The target is a zinc ribbon domain-containing protein from Desulfobacterales, possibly a single domain of it.

Target sequence: MEINFECKKCGSIFSSDVGIIKINEQTFRPDFEKPIICPECGIRTIDEVFLTELGQSQMTEATMDI

Starting nanobody (VHH), numbered sequentially along the chain: EVQLVESGGGLVQPGGSLRLSCAASGGIGEYEALGWFRQAPGKEREFVAAIQIIRDRTAYADSVKGRFTISADNSKNTAYLQMNSLKPEDTAVYYCAKWIYVNLDDWGQGTLVTVSS

Here is the predicted structure of the unmutated complex.
Amino acid sequence: MEINFECKKCGSIFSSDVGIIKINEQTFRPDFEKPIICPECGIRTIDEVFLTELGQSQMTEATMDI
Amino acid sequence: EVQLVESGGGLVQPGGSLRLSCAASGGIGEYEALGWFRQAPGKEREFVAAIQIIRDRTAYADSVKGRFTISADNSKNTAYLQMNSLKPEDTAVYYCAKWIYVNLDDWGQGTLVTVSS
């Protein structure tokens, strides 16, 4: 599943294939199968990026009311 | 811009109870979570409890299940954490937070909870 992010370090807006997405029932935060990869900075954790508005829509669609 | 205003906390004996409040100044969206993390001295911040108010879903860390209850007043955009059967290991600064999926950038000022004889 490709998700659109903004890198907190460099500000780049990019899409990254994060694989299978599961919402952690203990935190309501996502668990990604694959790492988030900023084209400029390399591997980012979920705390080092923002979801863009597109990214939020992609997340909602991918995890629809499970 | 969202501000999170925390209240509650204090000193309590083991076995006692406290209630924390966290009021968000803006609206809370359908998939947004409001909840608490805590940080004891010398330890990493850890998740405690969260609620998705509109979806009526709650989540708890295993260490607090059965003792802590999170609830909300949607009309006031406020969450409450009822902490019962408190133990010394619950001593920490409790931080309210608001997040949606990845975006976890809204934090309260922190509220000290001390459980001690």
């Amino acid at each position: 599943m490709e998700i659109n992010f903004e890198c907190k370090k460099c500000g780049s807006i990019f899409s990254s294939d994060v694989g299978i997405i599961k919402i952690n029932e203990q935190t309501f935060r996502p668990d990604f199968e694959k790492p988030i990869i900023c084209p400029e900075c390399g591997i980012r954790t979920i705390d080092e990026v923002f979801l863009t508005e597109l990214g939020q829509s992609q997340m909602t669609e991918a995890t629809m009311d499970i | 811009e969202v501000q999170l205003v925390e209240s509650g906390g204090g000193l309590v004996q083991p076995g006692g109870s406290l209630r924390l409040s966290c009021a968000a100044s803006g609206g809370i969206g359908e998939y947004e979570a409001l909840g608490w993390f805590r940080q004891a001295p010398g330890k990493e911040r850890e998740f405690v409890a969260a609620i998705q108010i509109i979806r009526d879903r709650t989540a708890y860390a295993d260490s607090v299940k059965g003792r802590f209850t999170i609830s909300a007043d949607n009309s006031k955009n406020t969450a409450y954490l009822q902490m019962n059967s408190l133990k010394p290991e619950d001593t920490a600064v409790y931080y309210c937070a608001k997040w949606i999926y990845v975006n976890l950038d809204d934090w309260g000022q922190g509220t000290l909870v001390t459980v001690s004889s």

All structures and binding outcomes described here are computed predictions, not measurements.

In round 1, the variant carrying Ala50Thr in CDR2 and Tyr101Asp in CDR3 is predicted to underperform the parent sequence, here the starting nanobody. In the parent, Ala50 rests against target Phe28, while Tyr101 lies against target Ile23, Pro30, Leu51 and Met59 and hydrogen-bonds to Thr60 and, through its backbone, Arg29. The variant cannot be placed reliably on the target. A carboxylate probably suits this nonpolar patch poorly, but the effects of the two swaps cannot be separated.

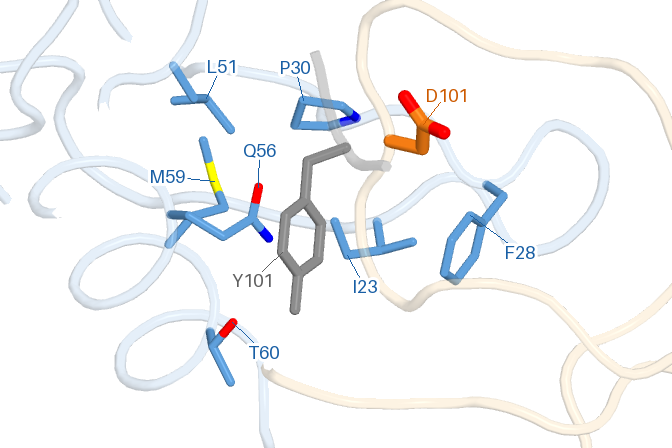
Tyr101Asp near target Ile23, Pro30, Leu51, Met59 and Thr60, with the old side chain gray, the new one orange and target residues blue. In every panel, a dashed line is a polar contact in that particular model; the description keeps to bonds found in a majority of the models.

Round 2 tests Tyr31Arg in CDR1, and predicted binding improves relative to the parent sequence. Tyr31 leans on target Thr60, whereas arginine lies along Met64 and hydrogen-bonds to the backbone of Thr63 and Met64. Its length and its hydrogen-bond donors plausibly let it engage carbonyls at the end of the target's helix. Binder Arg55 also gains a hydrogen bond to the target's Ile66 backbone, and Tyr101 trades nonpolar contact with Pro30 for Thr60. The swap is carried forward.

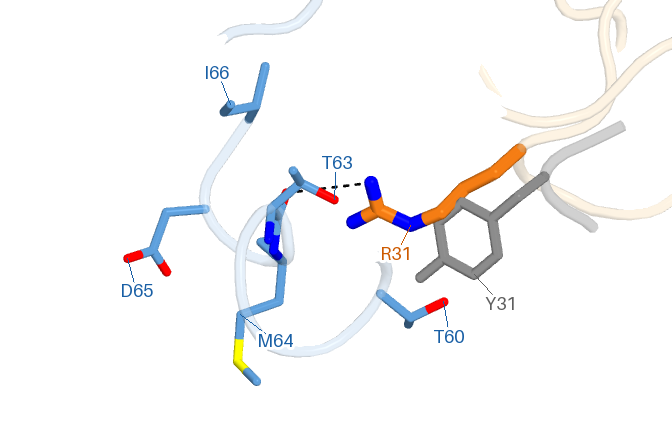
Tyr31Arg with target Thr60, Thr63, Met64, Asp65 and Ile66.

The Leu104Lys variant of round 3 should bind less tightly than the parent sequence. Leu104, in CDR3, sits against target Arg29, and with lysine there no dependable binding mode emerges. The likely cost is a positive charge brought next to another, in place of a nonpolar contact. Leucine stays.

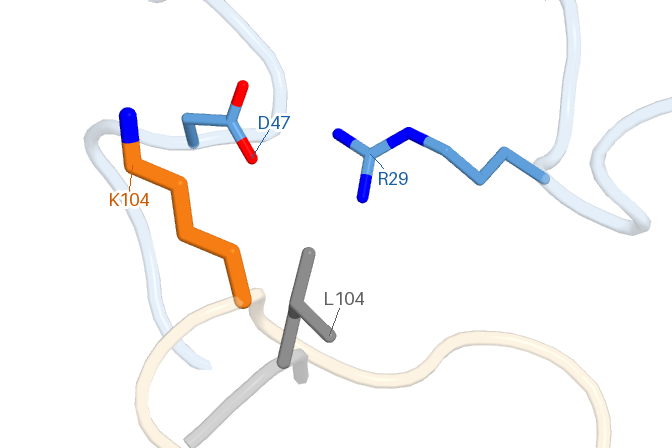
Leu104Lys with target Arg29 and Asp47.

Applied in round 4, Ala50Met is predicted to be beneficial for binding. Both residues touch target Phe28, but the longer, flexible methionine may cover the ring more fully. The gain could also be indirect: binder Arg31 adds a hydrogen bond to target Thr63, and Arg57 reaches Ile66 and bonds to its backbone. Meanwhile, Ala59 loses contact with target Gln26, and Trp99 loses its bond to the Thr27 backbone. Met50 joins the parent sequence.

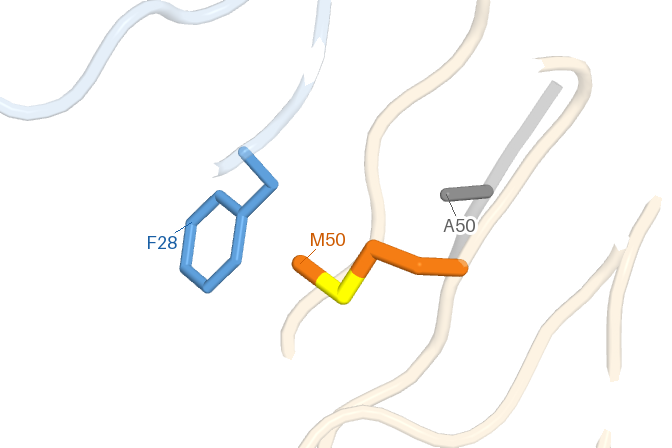
Ala50Met with target Phe28.

Should the binder carry Ile100Val, as in round 5, its affinity is expected to fall steeply. Ile100, in CDR3, only grazes target Leu51 and Gln56, yet the valine variant has no well-defined position on the target. Such marginal contacts do not explain so large a loss, although isoleucine may help to shape the loop. The parent sequence is unchanged.

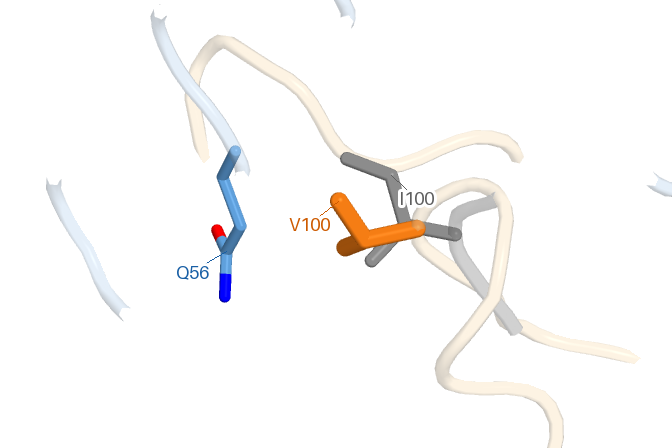
Ile100Val with target Gln56.

In round 6, the variant with Gln52Met and Ala59Ser, both in CDR2, is predicted to outperform the parent sequence. Met52 keeps the glutamine's contact with target Phe28, now with a less polar side chain. Ala59 only brushes target Glu25 and Phe28, whereas Ser59 settles against Gln26 and hydrogen-bonds to its backbone.

Further hydrogen bonds link the binder's Tyr60 backbone to target Gln26, Arg57 to the Glu25 backbone and Trp99 once more to the Thr27 backbone. Arg57 releases Ile66, and Met50 leaves Phe28. Both swaps are kept, though neither can be credited alone.

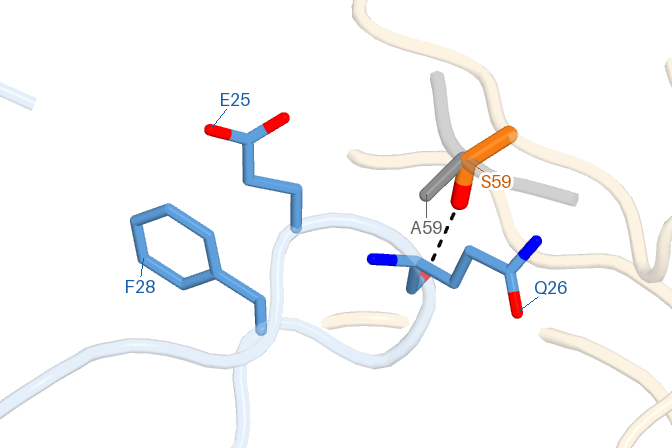
Ala59Ser with target Glu25, Gln26 and Phe28.

Round 7 introduces Asp105Leu in CDR3, and computed binding deteriorates sharply relative to the parent sequence. Asp105 forms a salt bridge with target Lys8 and rests against Phe50. Leucine makes no lasting contact with the target, and neighbouring Leu104 loses its hold on target Arg29. A nonpolar side chain apparently cannot make up for the charge pair, so aspartate is retained.

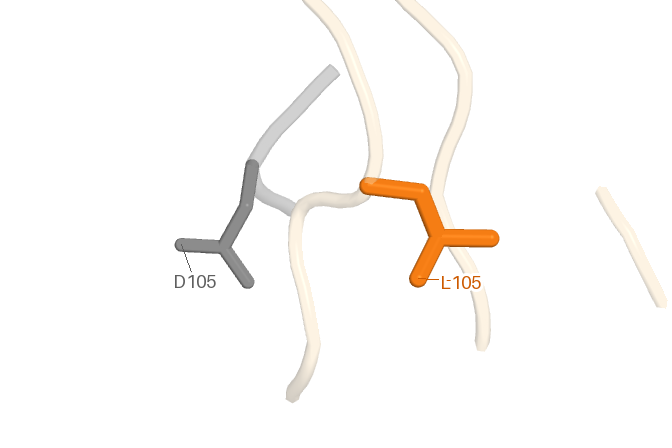
Asp105Leu, with the old binder laid onto the new pose and no target residue close enough to be drawn.

The Asp105Gly variant of round 8 should bind far less tightly than the parent sequence. Glycine has no side chain to offer target Lys8 or Phe50, and the modelled complex becomes uncertain. Added flexibility may contribute, but the lost carboxylate is what this swap shares with the leucine one. Asp105 again stays.

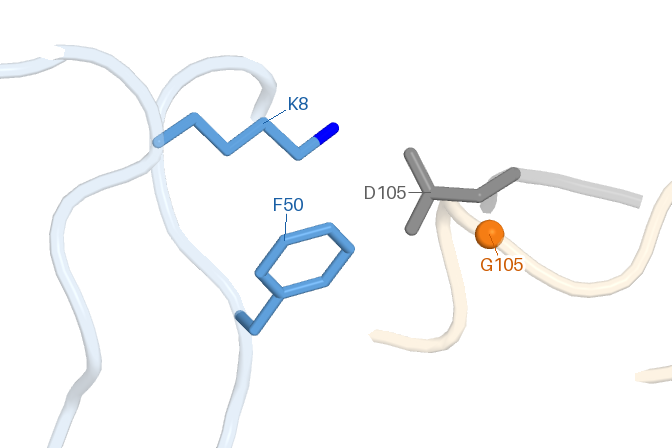
Asp105Gly with target Lys8 and Phe50.

Applied together in round 9, Arg31Ser and Tyr101Ile are predicted to be highly detrimental to binding. In the parent sequence, Arg31 touches target Thr60 and hydrogen-bonds to Thr63 and the Met64 backbone. Tyr101 contacts target Phe28, Leu51, Met59 and Thr60 and bonds to Thr60 and Arg29. No trustworthy arrangement is found for the variant. Serine is much shorter than arginine, and isoleucine lacks tyrosine's ring and hydroxyl, so either could be responsible. Neither is adopted.

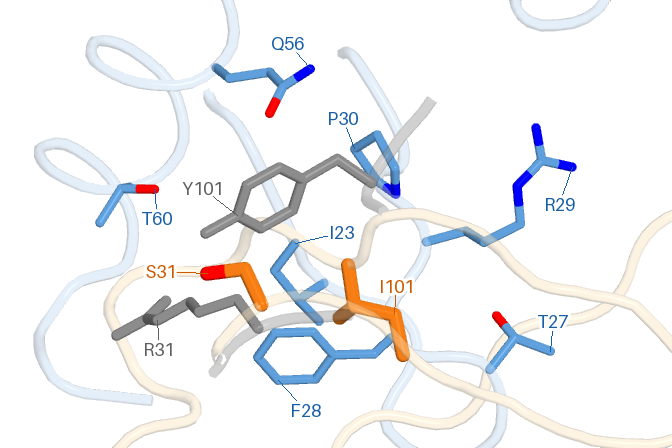
Tyr101Ile and Arg31Ser, laid onto the earlier design's pose, with target residues including Ile23, Phe28, Pro30 and Thr60.

With Arg31Trp, in round 10, the binder's affinity is expected to hold about steady. Arginine's hydrogen bonds to target Thr63 and Met64 disappear, and the indole instead lies against Phe28, Thr60 and Met64. Binder Tyr101 gains contact with target Ile23 and Pro30 and a bond to Thr63, while Arg55 loses its bond to Ile66. Broad nonpolar contact seems able to replace the polar links, suggesting that reach matters more here than charge. The parent sequence keeps Arg31.

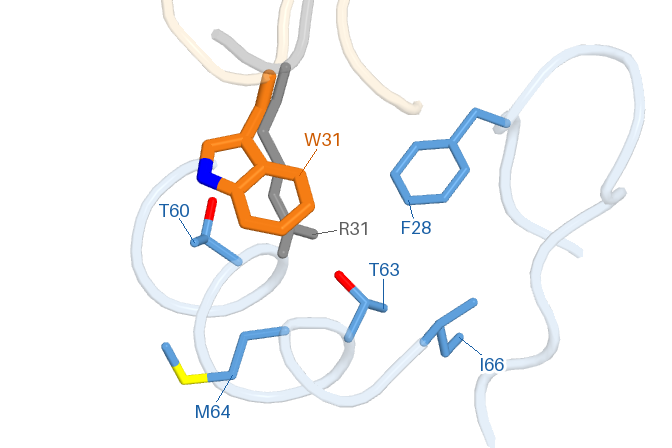
Arg31Trp with target Phe28, Thr60, Thr63, Met64 and Ile66.

In round 11, the Arg55Glu variant is predicted to outperform the parent sequence. Arg55, in CDR2, hydrogen-bonds to the backbone of target Ile66, whereas glutamate makes no persistent target contact. Binder Arg57 takes over that bond, giving up the one to Glu25, while Arg31 gains contact with target Phe28 and Tyr101 with Pro30. Any benefit therefore looks indirect, perhaps because Arg57 no longer competes with a nearby arginine. Glu55 is carried forward.

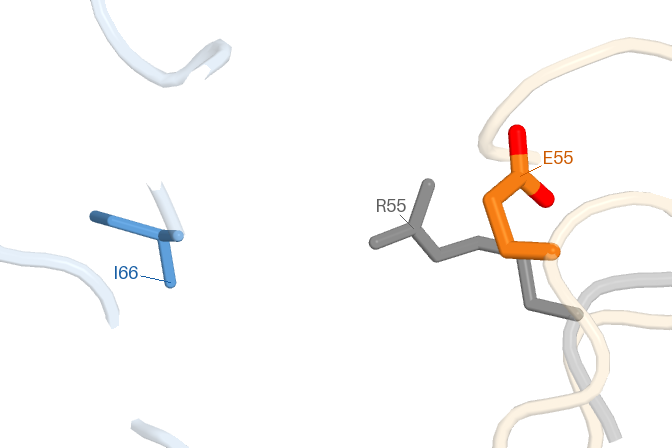
Arg55Glu with target Ile66.

Round 12 tests Arg31Ser alone, and modelled binding deteriorates greatly relative to the parent sequence. Arg31 now spans from target Phe28 to Thr63, bonding to the latter's side chain and backbone. The serine variant cannot be positioned with confidence. Since tryptophan is tolerated, serine's problem is probably that it is too short to bridge this gap. Arginine remains.

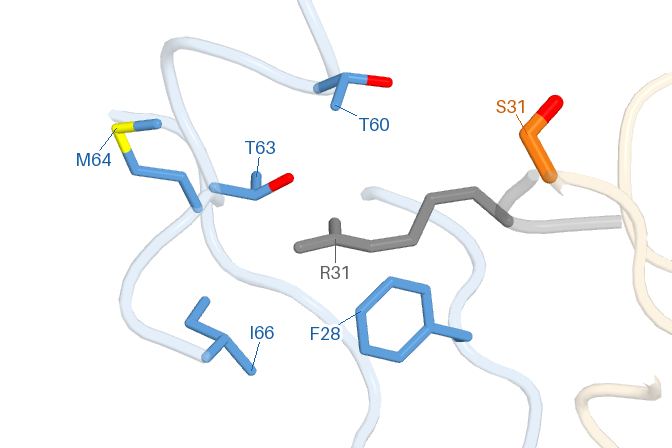
Arg31Ser, laid onto the earlier design's pose, with target Phe28, Thr60, Thr63, Met64 and Ile66.

The Arg57Ser variant of round 13 should bind much less tightly than the parent sequence. Arg57, in CDR2, lies against target Phe28 and hydrogen-bonds to the Ile66 backbone. With serine, no convincing complex is obtained. A long side chain with a polar tip can do both jobs, which serine presumably cannot, and Arg57 is kept.

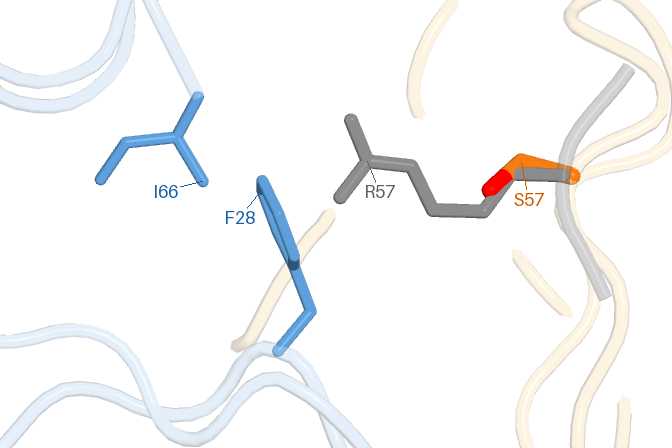
Arg57Ser, laid onto the earlier design's pose, with target Phe28 and Ile66.

Applied in round 14, Tyr101Val is predicted to be severely detrimental to binding. Tyr101 nestles among target Phe28, Pro30, Leu51, Met59 and Thr60, bonding to the side chain and backbone of Thr60 and, through its own backbone, to Arg29. The valine variant's placement is unresolved. Being nonpolar seems insufficient here without tyrosine's size or hydroxyl, and the swap is dropped.

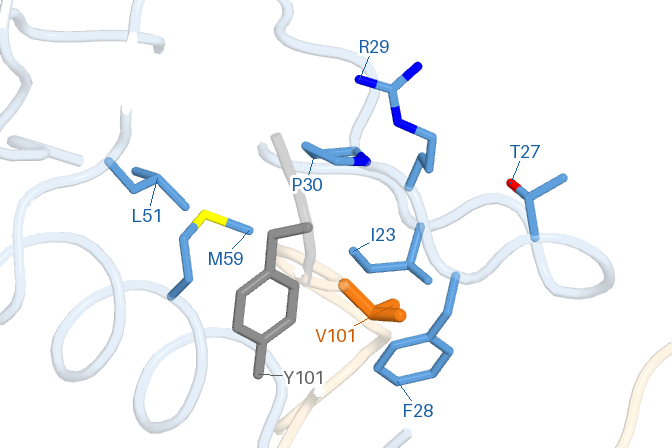
Tyr101Val, laid onto the earlier design's pose, with target residues including Phe28, Pro30, Leu51 and Met59.

Should the binder carry Asn103Lys, as in round 15, its predicted affinity falls markedly. Asn103, in CDR3, sits against target Phe50 and Leu51 and hydrogen-bonds to the Leu51 backbone. The lysine variant yields no reliable binding geometry. A compact amide fits against a strand's backbone, whereas lysine probably overshoots it and brings charge to nonpolar neighbours. Asparagine stays.

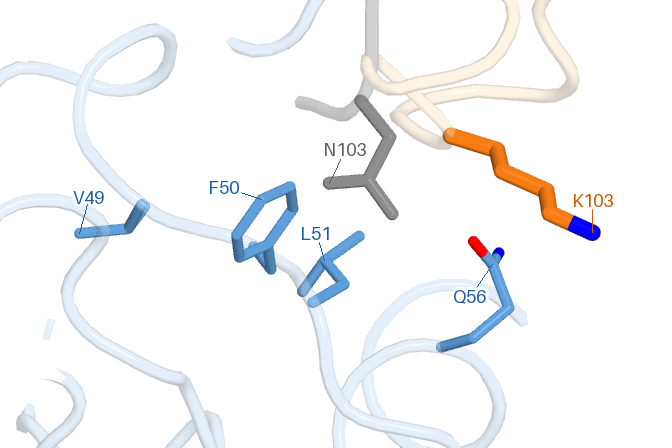
Asn103Lys with target Val49, Phe50, Leu51 and Gln56.

In round 16, the Tyr101Ser variant is predicted to underperform the parent sequence by a wide margin. Serine keeps a hydroxyl but lacks the ring that contacts target Phe28, Pro30, Leu51 and Met59 and carries that hydroxyl toward Thr60. How the variant would sit on the target is unclear. With the valine result, this suggests that neither a small polar nor a small nonpolar residue fills the site. Tyr101 is retained.

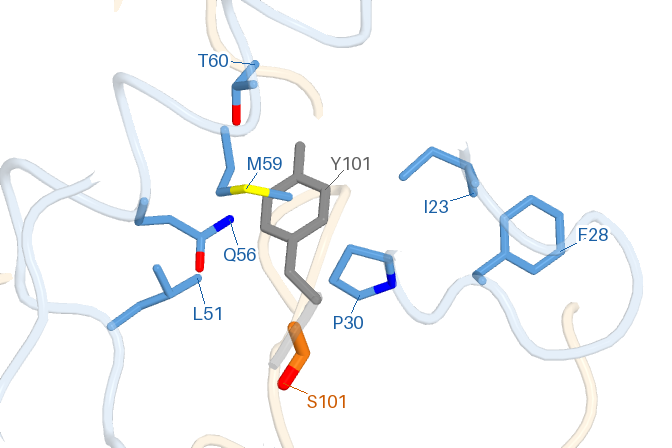
Tyr101Ser with target residues including Phe28, Pro30, Leu51, Met59 and Thr60.

The best design overall is that of round 11, carrying Tyr31Arg, Ala50Met, Gln52Met, Arg55Glu and Ala59Ser. It is predicted to bind far better than the starting nanobody, with a confidently modelled interface.

Final sequence: EVQLVESGGGLVQPGGSLRLSCAASGGIGEREALGWFRQAPGKEREFVAMIMIIEDRTSYADSVKGRFTISADNSKNTAYLQMNSLKPEDTAVYYCAKWIYVNLDDWGQGTLVTVSS

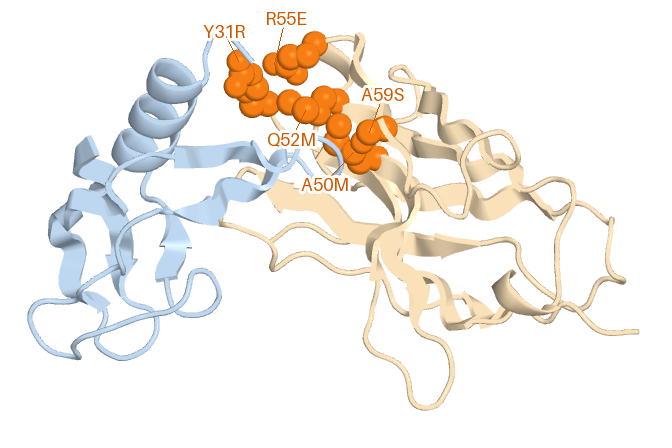
The whole final complex, with the target pale blue, the binder pale orange and the side chains that differ from the start as orange spheres.

For this target, the predictions favor keeping the CDR3 core intact: Tyr101 in the nonpolar patch beside target Thr60, Asn103 at the Leu51 backbone, Leu104 against Arg29, Asp105 paired with Lys8 and, less explicably, Ile100. Binder Trp99, against target Thr27 and Arg29, and Val102, among Pro30, Phe32, Ile46, Val49 and Leu51, also carry the interface but are untested.

Around target Phe28, they favor long side chains: arginine or tryptophan at binder position 31, arginine at 57 and methionine at 50, although Met50 ends without direct contact. Met52 on Phe28 and Ser59 at Gln26 are supported only as a pair, beside framework contacts to Gln26 from binder Phe47, Tyr60 and Asp62. Position 55 needs no target contact and does better with glutamate than arginine. The predictions disfavor small residues at binder positions 31, 57 and 101, shortening Ile100, lysine at 103 or 104, and loss of the carboxylate at 105.